The target is a type II toxin-antitoxin system RelE/ParE family toxin from Dyadobacter.

Target sequence: MAAYRLKFTPEAILDISEASEYYESEKPGLGRRFKALVKGKLILIKESPLIYEVKYGDVRFAMVDFFPYSIHFTVNSPAHIIQVHAVLCQYRNPSKFWKGFDS

Starting nanobody, numbered sequentially along its chain: QVQLVESGGGLVQAGGSLRLSCAASGFTFGIVEIGWYRQAPGKQRELVAAILLLGITDYADFVKGRFTISRGNAKNTVYLQMNSLSVEDTAVYYCATLILNRPLVSYDWYWGQGTQVTVSS

A model of the two together, with the target as the first chain:
Amino acid sequence: MAAYRLKFTPEAILDISEASEYYESEKPGLGRRFKALVKGKLILIKESPLIYEVKYGDVRFAMVDFFPYSIHFTVNSPAHIIQVHAVLCQYRNPSKFWKGFDS
Amino acid sequence: QVQLVESGGGLVQAGGSLRLSCAASGFTFGIVEIGWYRQAPGKQRELVAAILLLGITDYADFVKGRFTISRGNAKNTVYLQMNSLSVEDTAVYYCATLILNRPLVSYDWYWGQGTQVTVSS
Repeated sequence: MAAYRLKFTPEAILDISEASEYYESEKPGLGRRFKALVKGKLILIKESPLIYEVKYGDVRFAMVDFFPYSIHFTVNSPAHIIQVHAVLCQYRNPSKFWKGFDS
Repeated sequence: QVQLVESGGGLVQAGGSLRLSCAASGFTFGIVEIGWYRQAPGKQRELVAAILLLGITDYADFVKGRFTISRGNAKNTVYLQMNSLSVEDTAVYYCATLILNRPLVSYDWYWGQGTQVTVSS
């Protein structure tokens, strides 16, 4: 099976960087763990991109393990390109995780 | 300024090996991709191998396991180990990097000068 190539939008790169910086500020080493799990999921996506459910238009989502983030991507099957568009928290307010239950 | 300097090219017999090096320098690194491209006379420049975000590697189909891209440990150096070379691998090999310009949220490409690899039969 032909290998797919990963491409990233500037926004997706900033999403990863910002989330990693947030987690690192919460606990030393946590940002590094977040990036490692994002990497692991990206490798799985690269190997089998079409197994992930299409959610909106042609955009597919894959969940990052242990973190409430999803990787949003599209697949150009003829070109064998996976375009990563965003890496976003499932919740609108990420501070909910460190504040606990917000009233 | 980001600068890329390639080395390690030369003449080699078919079946032989070469190791290309690329030394990166500059004060800003938002590296999205760094890797190797090649261009044979009369052909378009094409990807050979790259290290992407988070250290994910990407290889062109023609590499077929013969080449390995790697980074130096704490160095700003990228290597391309080229094994089982054939005449079809003869080209100028360029180190290239894609940098995210964070203030403008845009991409900038930087290219080395190229190093000649010539494979004789």

All structures and effects on binding described here are computed, not measured.

## Variant 1

Problem: The starting design is the first reference. Its Leu53 rests on target Phe8 and Ile13, and its Leu100 on target Pro10, Ile13 and Leu14. Binder Arg102 only grazes the toxin, and Tyr59 has no consistent contact. How does p.Leu53Val + p.Tyr59Lys + p.Leu100Arg + p.Arg102Asn fare?

Solution: It ranks far lower, with no reliable binding pose. Placing charged Arg100 against a nonpolar patch is a plausible cause, although the edits cannot be separated.

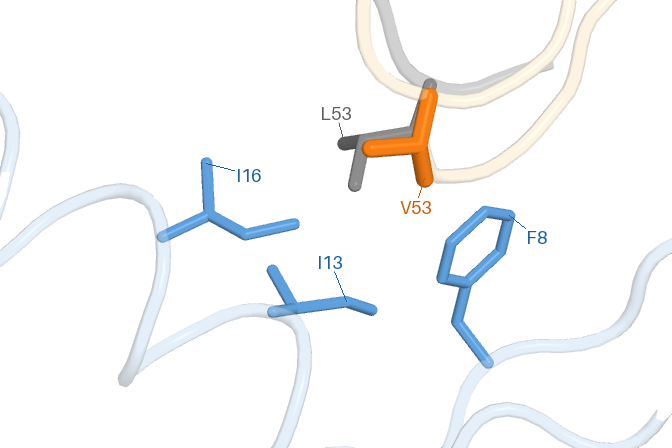
The p.Leu53Val edit, with the old side chain gray, the new one orange, and target Phe8, Ile13 and Ile16 blue. Only one of the repeated predictions is pictured each time, with dashes for its possible hydrogen bonds; some don't hold up in repeat predictions, and the text doesn't count them.

## Variant 2

Problem: In the binder's CDR2 loop, Ile56 lies against target Leu6, Lys39 and Leu42. Binder Asp58 touches target Arg5 and forms a salt bridge with Lys46. What does p.Ile56Asp + p.Asp58Gln do?

Solution: Predicted affinity falls sharply, and the binder cannot be placed with confidence. Despite the nearby lysines, aspartate probably suits the two target leucines poorly. Glutamine also gives up the charge needed for the salt bridge.

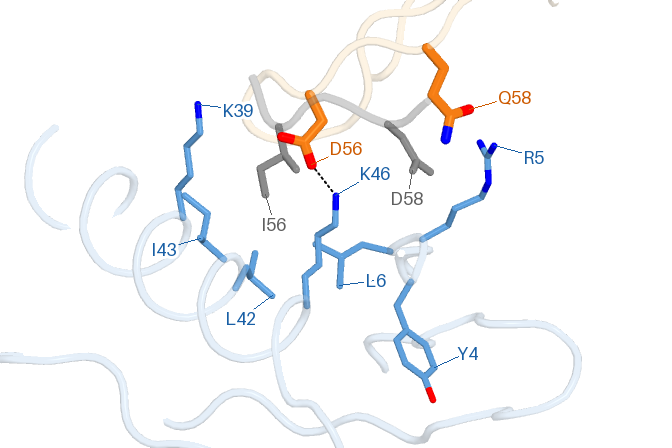
The p.Ile56Asp + p.Asp58Gln edits near target Arg5, Leu6, Lys39, Leu42 and Lys46.

## Variant 3

Problem: Binder Asp58 pairs with target Lys46. In CDR3, Tyr107 hydrogen-bonds to the backbone of target Phe8 and leans on Pro10 and Ile13. What follows from p.Asp58Asn + p.Tyr107Met?

Solution: The pair is predicted to boost binding greatly, and both edits enter the reference. Asn58 stays against target Arg5 and trades the salt bridge for a hydrogen bond to the backbone of Leu6. Met107 retains the contact with target Pro10. Framework Asp61 now meets target Ala2 and hydrogen-bonds to the backbone of Ala3. Asparagine's side chain can donate a hydrogen bond, unlike aspartate's, which may help seat the binder along the target's N-terminal strand, but neither edit is tested alone.

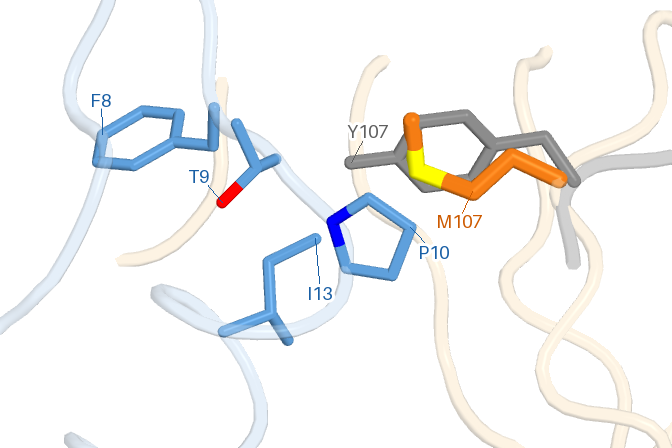
The p.Tyr107Met edit beside target Phe8, Thr9, Pro10 and Ile13.

## Variant 4

Problem: Binder Leu54 nestles against Lys35, Val38 and Lys39 of a target helix. Binder Leu53 covers target Phe8 and Ile13, Asn58 bonds to the target strand, and Asp108 has no regular partner. Where does p.Leu53Thr + p.Leu54Gln + p.Asn58Asp + p.Asp108Ser rank?

Solution: It ranks far below the reference and yields no dependable pose. Making both leucines polar likely costs hydrophobic packing, and Asp58 would forfeit asparagine's hydrogen bond.

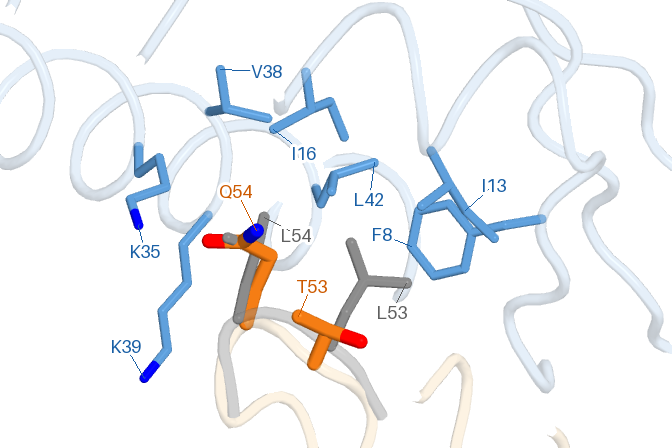
The p.Leu53Thr + p.Leu54Gln edits overlaid on the reference pose, near target Phe8, Ile13, Val38 and Lys39.

## Variant 5

Problem: Binder Leu52 sits on target Leu6 and Phe8, along the strand that binder Leu53 and Asn58 also touch. Binder Gly55 brushes target Lys39. What is the effect of p.Leu52Gly + p.Leu53Asp + p.Gly55Tyr + p.Asn58Leu?

Solution: The modelled interaction gets much weaker, and its geometry is uncertain. Removing one leucine side chain and replacing the next with an acid probably strips the nonpolar cover from target Phe8.

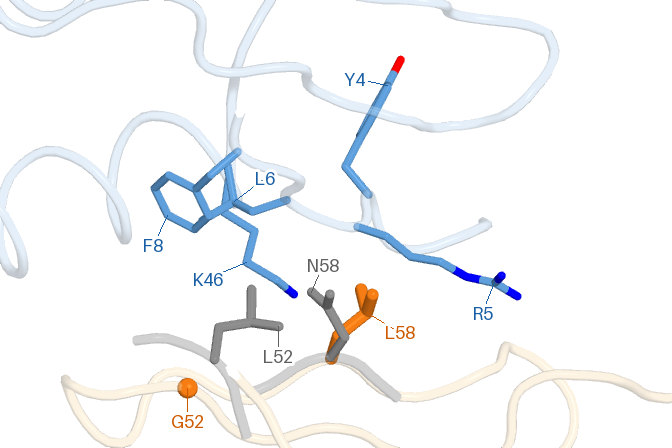
The p.Leu52Gly + p.Asn58Leu edits overlaid on the reference pose, with target Arg5, Leu6, Phe8 and Lys46.

## Variant 6

Problem: Binder Leu52 and Asn58 hold the target strand, while Arg102 and Val105 lightly touch the helix around target Leu14. How does p.Leu52Ile + p.Asn58Asp + p.Arg102Phe + p.Val105Met compare?

Solution: It underperforms badly in silico, without a settled pose. Reverting to Asp58 may contribute, but the starting design docks with that residue. The branching of Ile52 or the CDR3 edits therefore probably matter too.

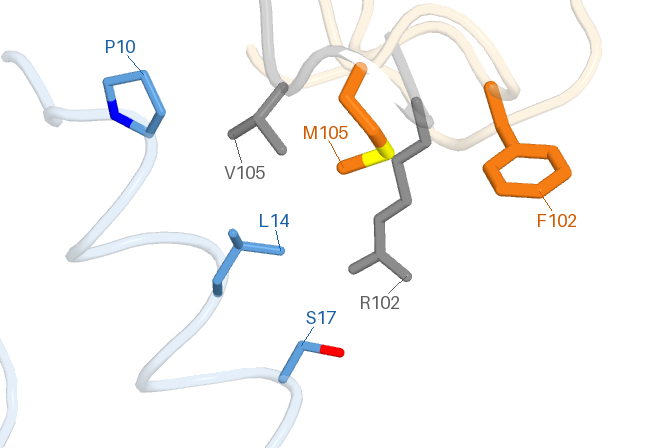
The p.Arg102Phe + p.Val105Met edits superimposed on the reference pose, by target Pro10, Leu14 and Ser17.

## Variant 7

Problem: Binder Leu54 contacts target Lys35, Val38 and Lys39, and binder Val105 skims target Pro10 and Leu14. The binder's Gly30 and Asp108 have no lasting contacts. What happens with p.Gly30Asp + p.Leu54Tyr + p.Val105Pro + p.Asp108Ser?

Solution: Predicted affinity falls steeply, and no trustworthy complex emerges. Tyrosine may bring its hydroxyl into a nonpolar site, or proline may distort CDR3.

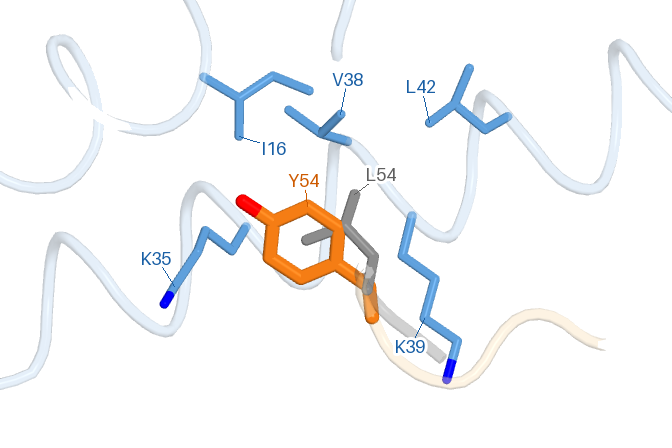
The p.Leu54Tyr edit overlaid on the reference pose, among target Ile16, Lys35, Val38, Lys39 and Leu42.

## Variant 8

Problem: Binder Leu52 and Asn58 both engage target Leu6. Binder Met107 rests on target Pro10, while its neighbour Ser106 lacks a stable contact. What comes of p.Leu52Phe + p.Asn58Asp + p.Ser106Thr + p.Met107Phe?

Solution: The set is predicted to diminish binding greatly, leaving the pose unresolved. A ring at position 52 might crowd the strand just as the hydrogen bond from Asn58 is removed.

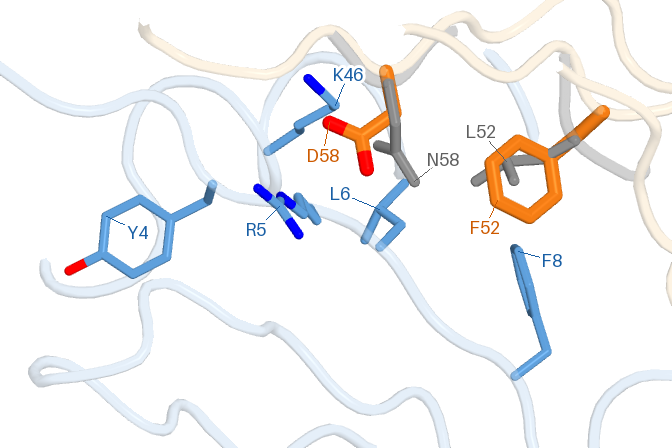
The p.Leu52Phe + p.Asn58Asp edits placed on the reference pose, alongside target Arg5, Leu6, Phe8 and Lys46.

## Variant 9

Problem: Binder Leu53 and Leu100 share target Ile13, and binder Leu54 meets the helix around target Val38. Binder Pro103 has no regular partner. How does p.Leu53Thr + p.Leu54Gly + p.Leu100Phe + p.Pro103Ala perform?

Solution: It ranks much lower, with no convincing placement on the toxin. Three interface leucines change together, and phenylalanine presumably cannot make up for the packing that threonine and glycine give away.

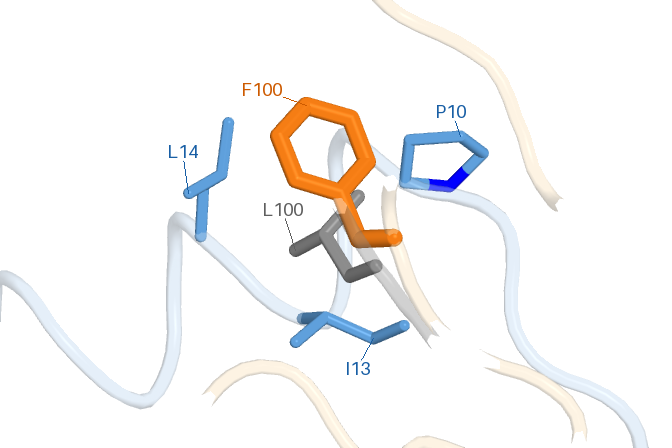
The p.Leu100Phe edit overlaid on the reference pose, facing target Pro10, Ile13 and Leu14.

## Variant 10

Problem: Binder Leu53 touches target Phe8 and Ile13, and binder Leu54 lies by target Lys35 and Lys39. The binder's Thr57 and Arg102 make only glancing contact. What does p.Leu53Gln + p.Leu54Glu + p.Thr57Gln + p.Arg102Ile bring?

Solution: The modelled interaction becomes far weaker, with no clear pose. Glutamate might seem a natural partner for the lysines, but the site probably favors packing against their hydrocarbon stems and target Val38.

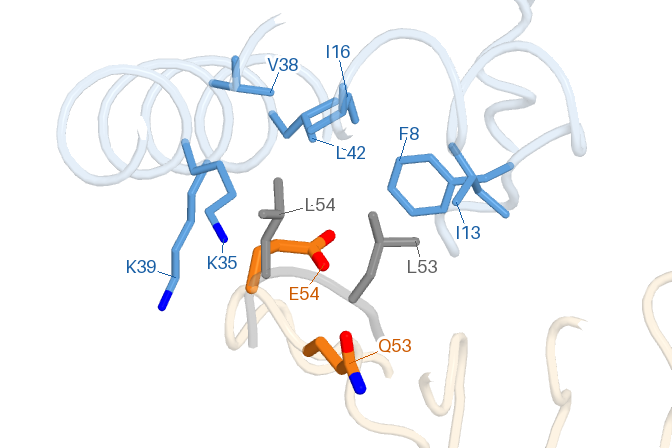
The p.Leu53Gln + p.Leu54Glu edits superimposed on the reference pose, near target Phe8, Ile13, Lys35, Val38 and Lys39.

## Variant 11

Problem: Besides packing against the helix, binder Leu54 hydrogen-bonds through its backbone to target Lys39. Binder Met107 touches target Pro10, while the binder's Phe29 and Asp108 lack consistent contacts. Where does p.Phe29Ser + p.Leu54Phe + p.Met107Gln + p.Asp108Asn land?

Solution: It underperforms the reference in silico. Phe54 keeps leucine's contacts and adds target Ile16 and Leu42. Gln107 stays on target Pro10 and hydrogen-bonds to the backbone of Phe8, and binder Ile56 reaches target Ile43. These added contacts do not explain the decline.

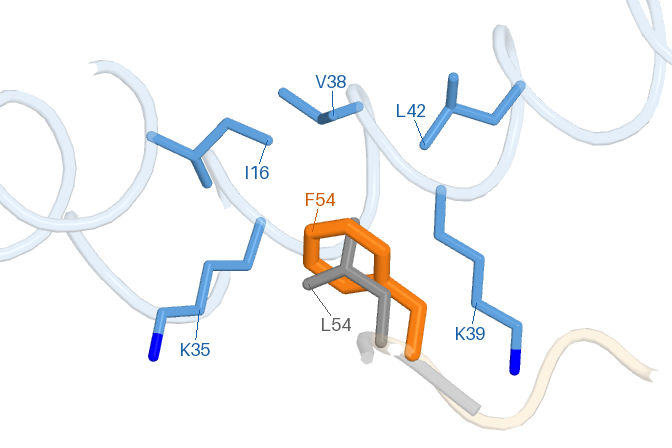
The p.Leu54Phe edit among target Ile16, Lys35, Val38, Lys39 and Leu42.

## Variant 12

Problem: Binder Val32, in CDR1, joins Leu53 against target Ile13. Binder Leu54 and Ile56 line the helix bearing target Lys39 and Leu42. What results from p.Val32Ile + p.Leu53Ser + p.Leu54Tyr + p.Ile56Tyr?

Solution: Predicted affinity falls a long way, and the docking is unreliable. Serine likely offers too little nonpolar surface, while two tyrosines may be hard to fit along the helix.

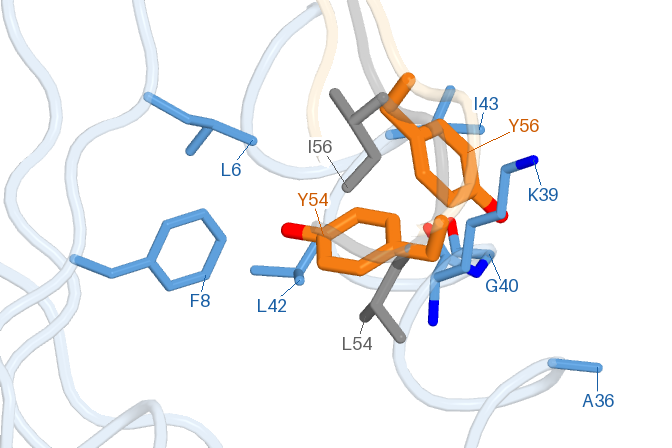
The p.Leu54Tyr + p.Ile56Tyr edits overlaid on the reference pose, with target Leu6, Phe8, Lys39, Leu42 and Ile43.

## Variant 13

Problem: Binder Leu53 and Leu54 span a surface that includes target Phe8, Ile13 and Val38, while the binder's Gly55 and Val105 just reach the toxin. How does p.Leu53Met + p.Leu54Gly + p.Gly55Leu + p.Val105Ile fare?

Solution: It ranks far lower and has no well-defined pose. Shifting leucine from 54 to 55 probably vacates its site on the helix, and the loop may also need glycine's flexibility at 55.

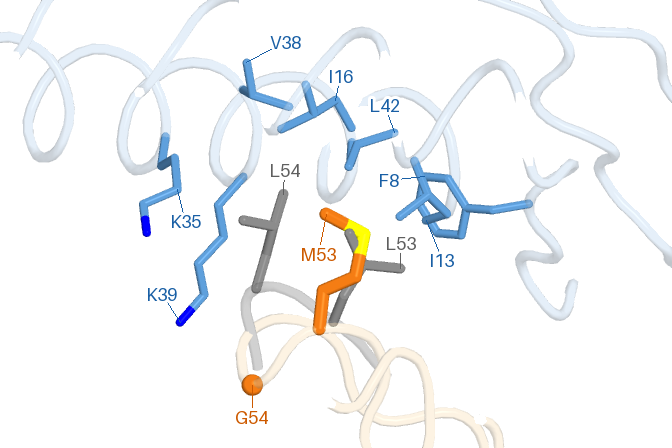
The p.Leu53Met + p.Leu54Gly edits near target Phe8, Ile13, Lys35, Val38 and Lys39.

## Variant 14

Problem: Binder Leu100 covers target Pro10, Ile13 and Leu14. Binder Leu53 and Met107 share parts of that patch, and Gly55 grazes target Lys39. What is the effect of p.Leu53Phe + p.Gly55Met + p.Leu100Lys + p.Met107Phe?

Solution: The modelled interaction gets weaker. Phe53 adds target Ile16, Phe107 adds target Ile13, and Met55 remains marginal. Lys100, however, only brushes target Leu14. In the framework, Leu47 leaves target Arg5 and Asp61 loses its hydrogen bond to target Ala3. These losses plausibly outweigh the new aromatic packing.

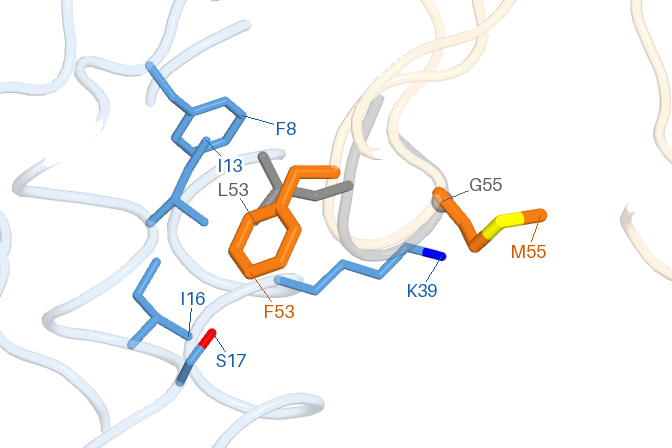
The p.Leu53Phe + p.Gly55Met edits beside target Phe8, Ile13, Ile16, Ser17 and Lys39.

## Variant 15

Problem: Binder Ile56 sits among target Leu6, Lys39, Leu42 and Lys46, and binder Met107 lies on target Pro10. What does p.Ile56Glu + p.Met107Val do?

Solution: It is predicted to diminish binding severely. The binder adopts a different pose, in which Glu56 has no stable partner and Val107 meets target Tyr56. Together with variant 2, this suggests that an acid cannot replace isoleucine's hydrophobic packing, though both variants carry a second edit.

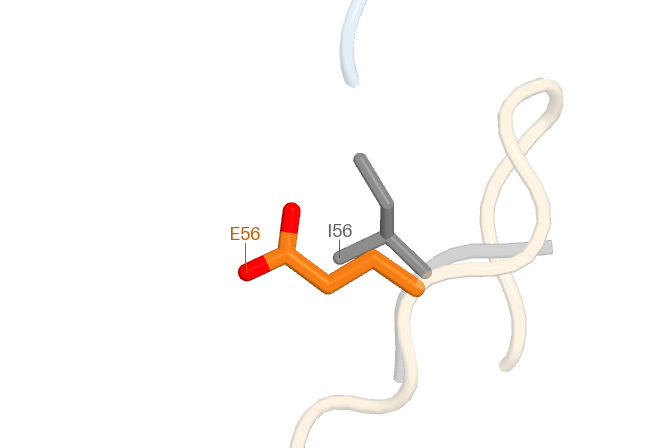
The p.Ile56Glu edit, with the reference binder superimposed on the variant's pose.

## Variant 16

Problem: Binder Leu53 and Leu100 both press on target Ile13, and binder Leu54 on target Val38. Binder Arg102 skims target Leu14 and Ser17. How does p.Leu53Trp + p.Leu54Ile + p.Leu100Gly + p.Arg102Gly compare?

Solution: It underperforms by a wide margin in silico, and its placement is uncertain. The glycines likely remove packing and loosen CDR3, while tryptophan may be too large for position 53.

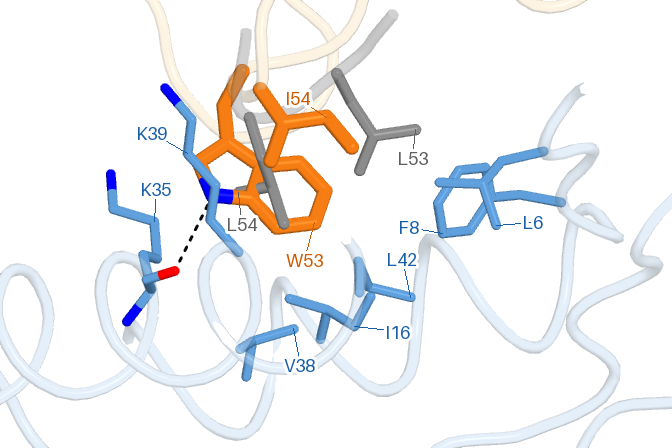
The p.Leu53Trp + p.Leu54Ile edits near target Phe8, Ile16, Val38, Lys39 and Leu42.

## Variant 17

Problem: Binder Leu53 contacts target Phe8 and Ile13, and binder Thr57 lightly touches target Lys46. The binder's Phe29 and Ile99 have no persistent contacts. What follows from p.Phe29Ser + p.Leu53Val + p.Thr57Ile + p.Ile99Leu?

Solution: Predicted affinity rises, and all four edits join the reference. Val53 keeps both of leucine's partners, Ile57 stays peripheral, and Ser29 and Leu99 make no regular contact. Elsewhere, binder Arg102 gains a hydrogen bond to target Ser17, and binder Val105 settles against target Glu11. The loops may have shifted subtly, but no single edit can take the credit. Since Val53 is tolerated here, the drop in variant 1 probably involves that variant's other edits.

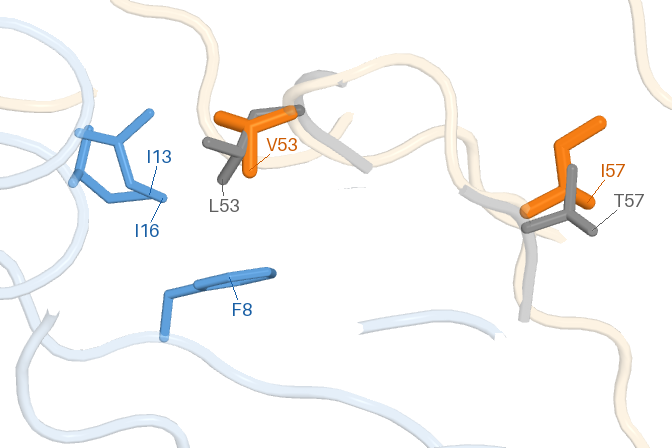
The p.Leu53Val + p.Thr57Ile edits, with target Phe8, Ile13 and Ile16.

## The design and its target

Variant 17 is the best overall and ranks far higher than the start. It carries p.Phe29Ser + p.Leu53Val + p.Thr57Ile + p.Asp58Asn + p.Ile99Leu + p.Tyr107Met.

Final sequence: QVQLVESGGGLVQAGGSLRLSCAASGFTSGIVEIGWYRQAPGKQRELVAAILVLGIINYADFVKGRFTISRGNAKNTVYLQMNSLSVEDTAVYYCATLLLNRPLVSMDWYWGQGTQVTVSS

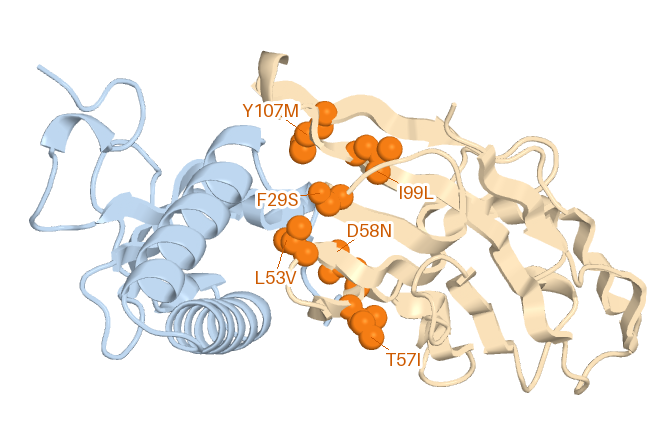
The whole final complex, with the target pale blue, the binder pale orange, and side chains that differ from the start as orange spheres.

The predictions favor a largely aliphatic binder surface. In CDR2, Leu52 and valine or leucine at 53 cover target Phe8, while Leu54 and Ile56 lie along the helix around target Lys39. Binder Val32 and Leu100 meet target Ile13, and Leu100 and Met107 share target Pro10.

Polar contacts complete the favored interface. Binder Asn58 and Asp61 hydrogen-bond to the target backbone at Leu6 and Ala3, and binder Arg102 bonds to target Ser17.

Because the edits always come in groups, each preference is an inference. The predictions disfavor charged residues or glycine in place of the binder's hydrophobic side chains at 52, 53, 54 and 100, polar residues at 53 and 54, and acids at 56, even with target lysines nearby. Variants with larger aromatic rings at these positions also rank lower, including those that gain contacts, so the favored choice is a medium-sized nonpolar side chain.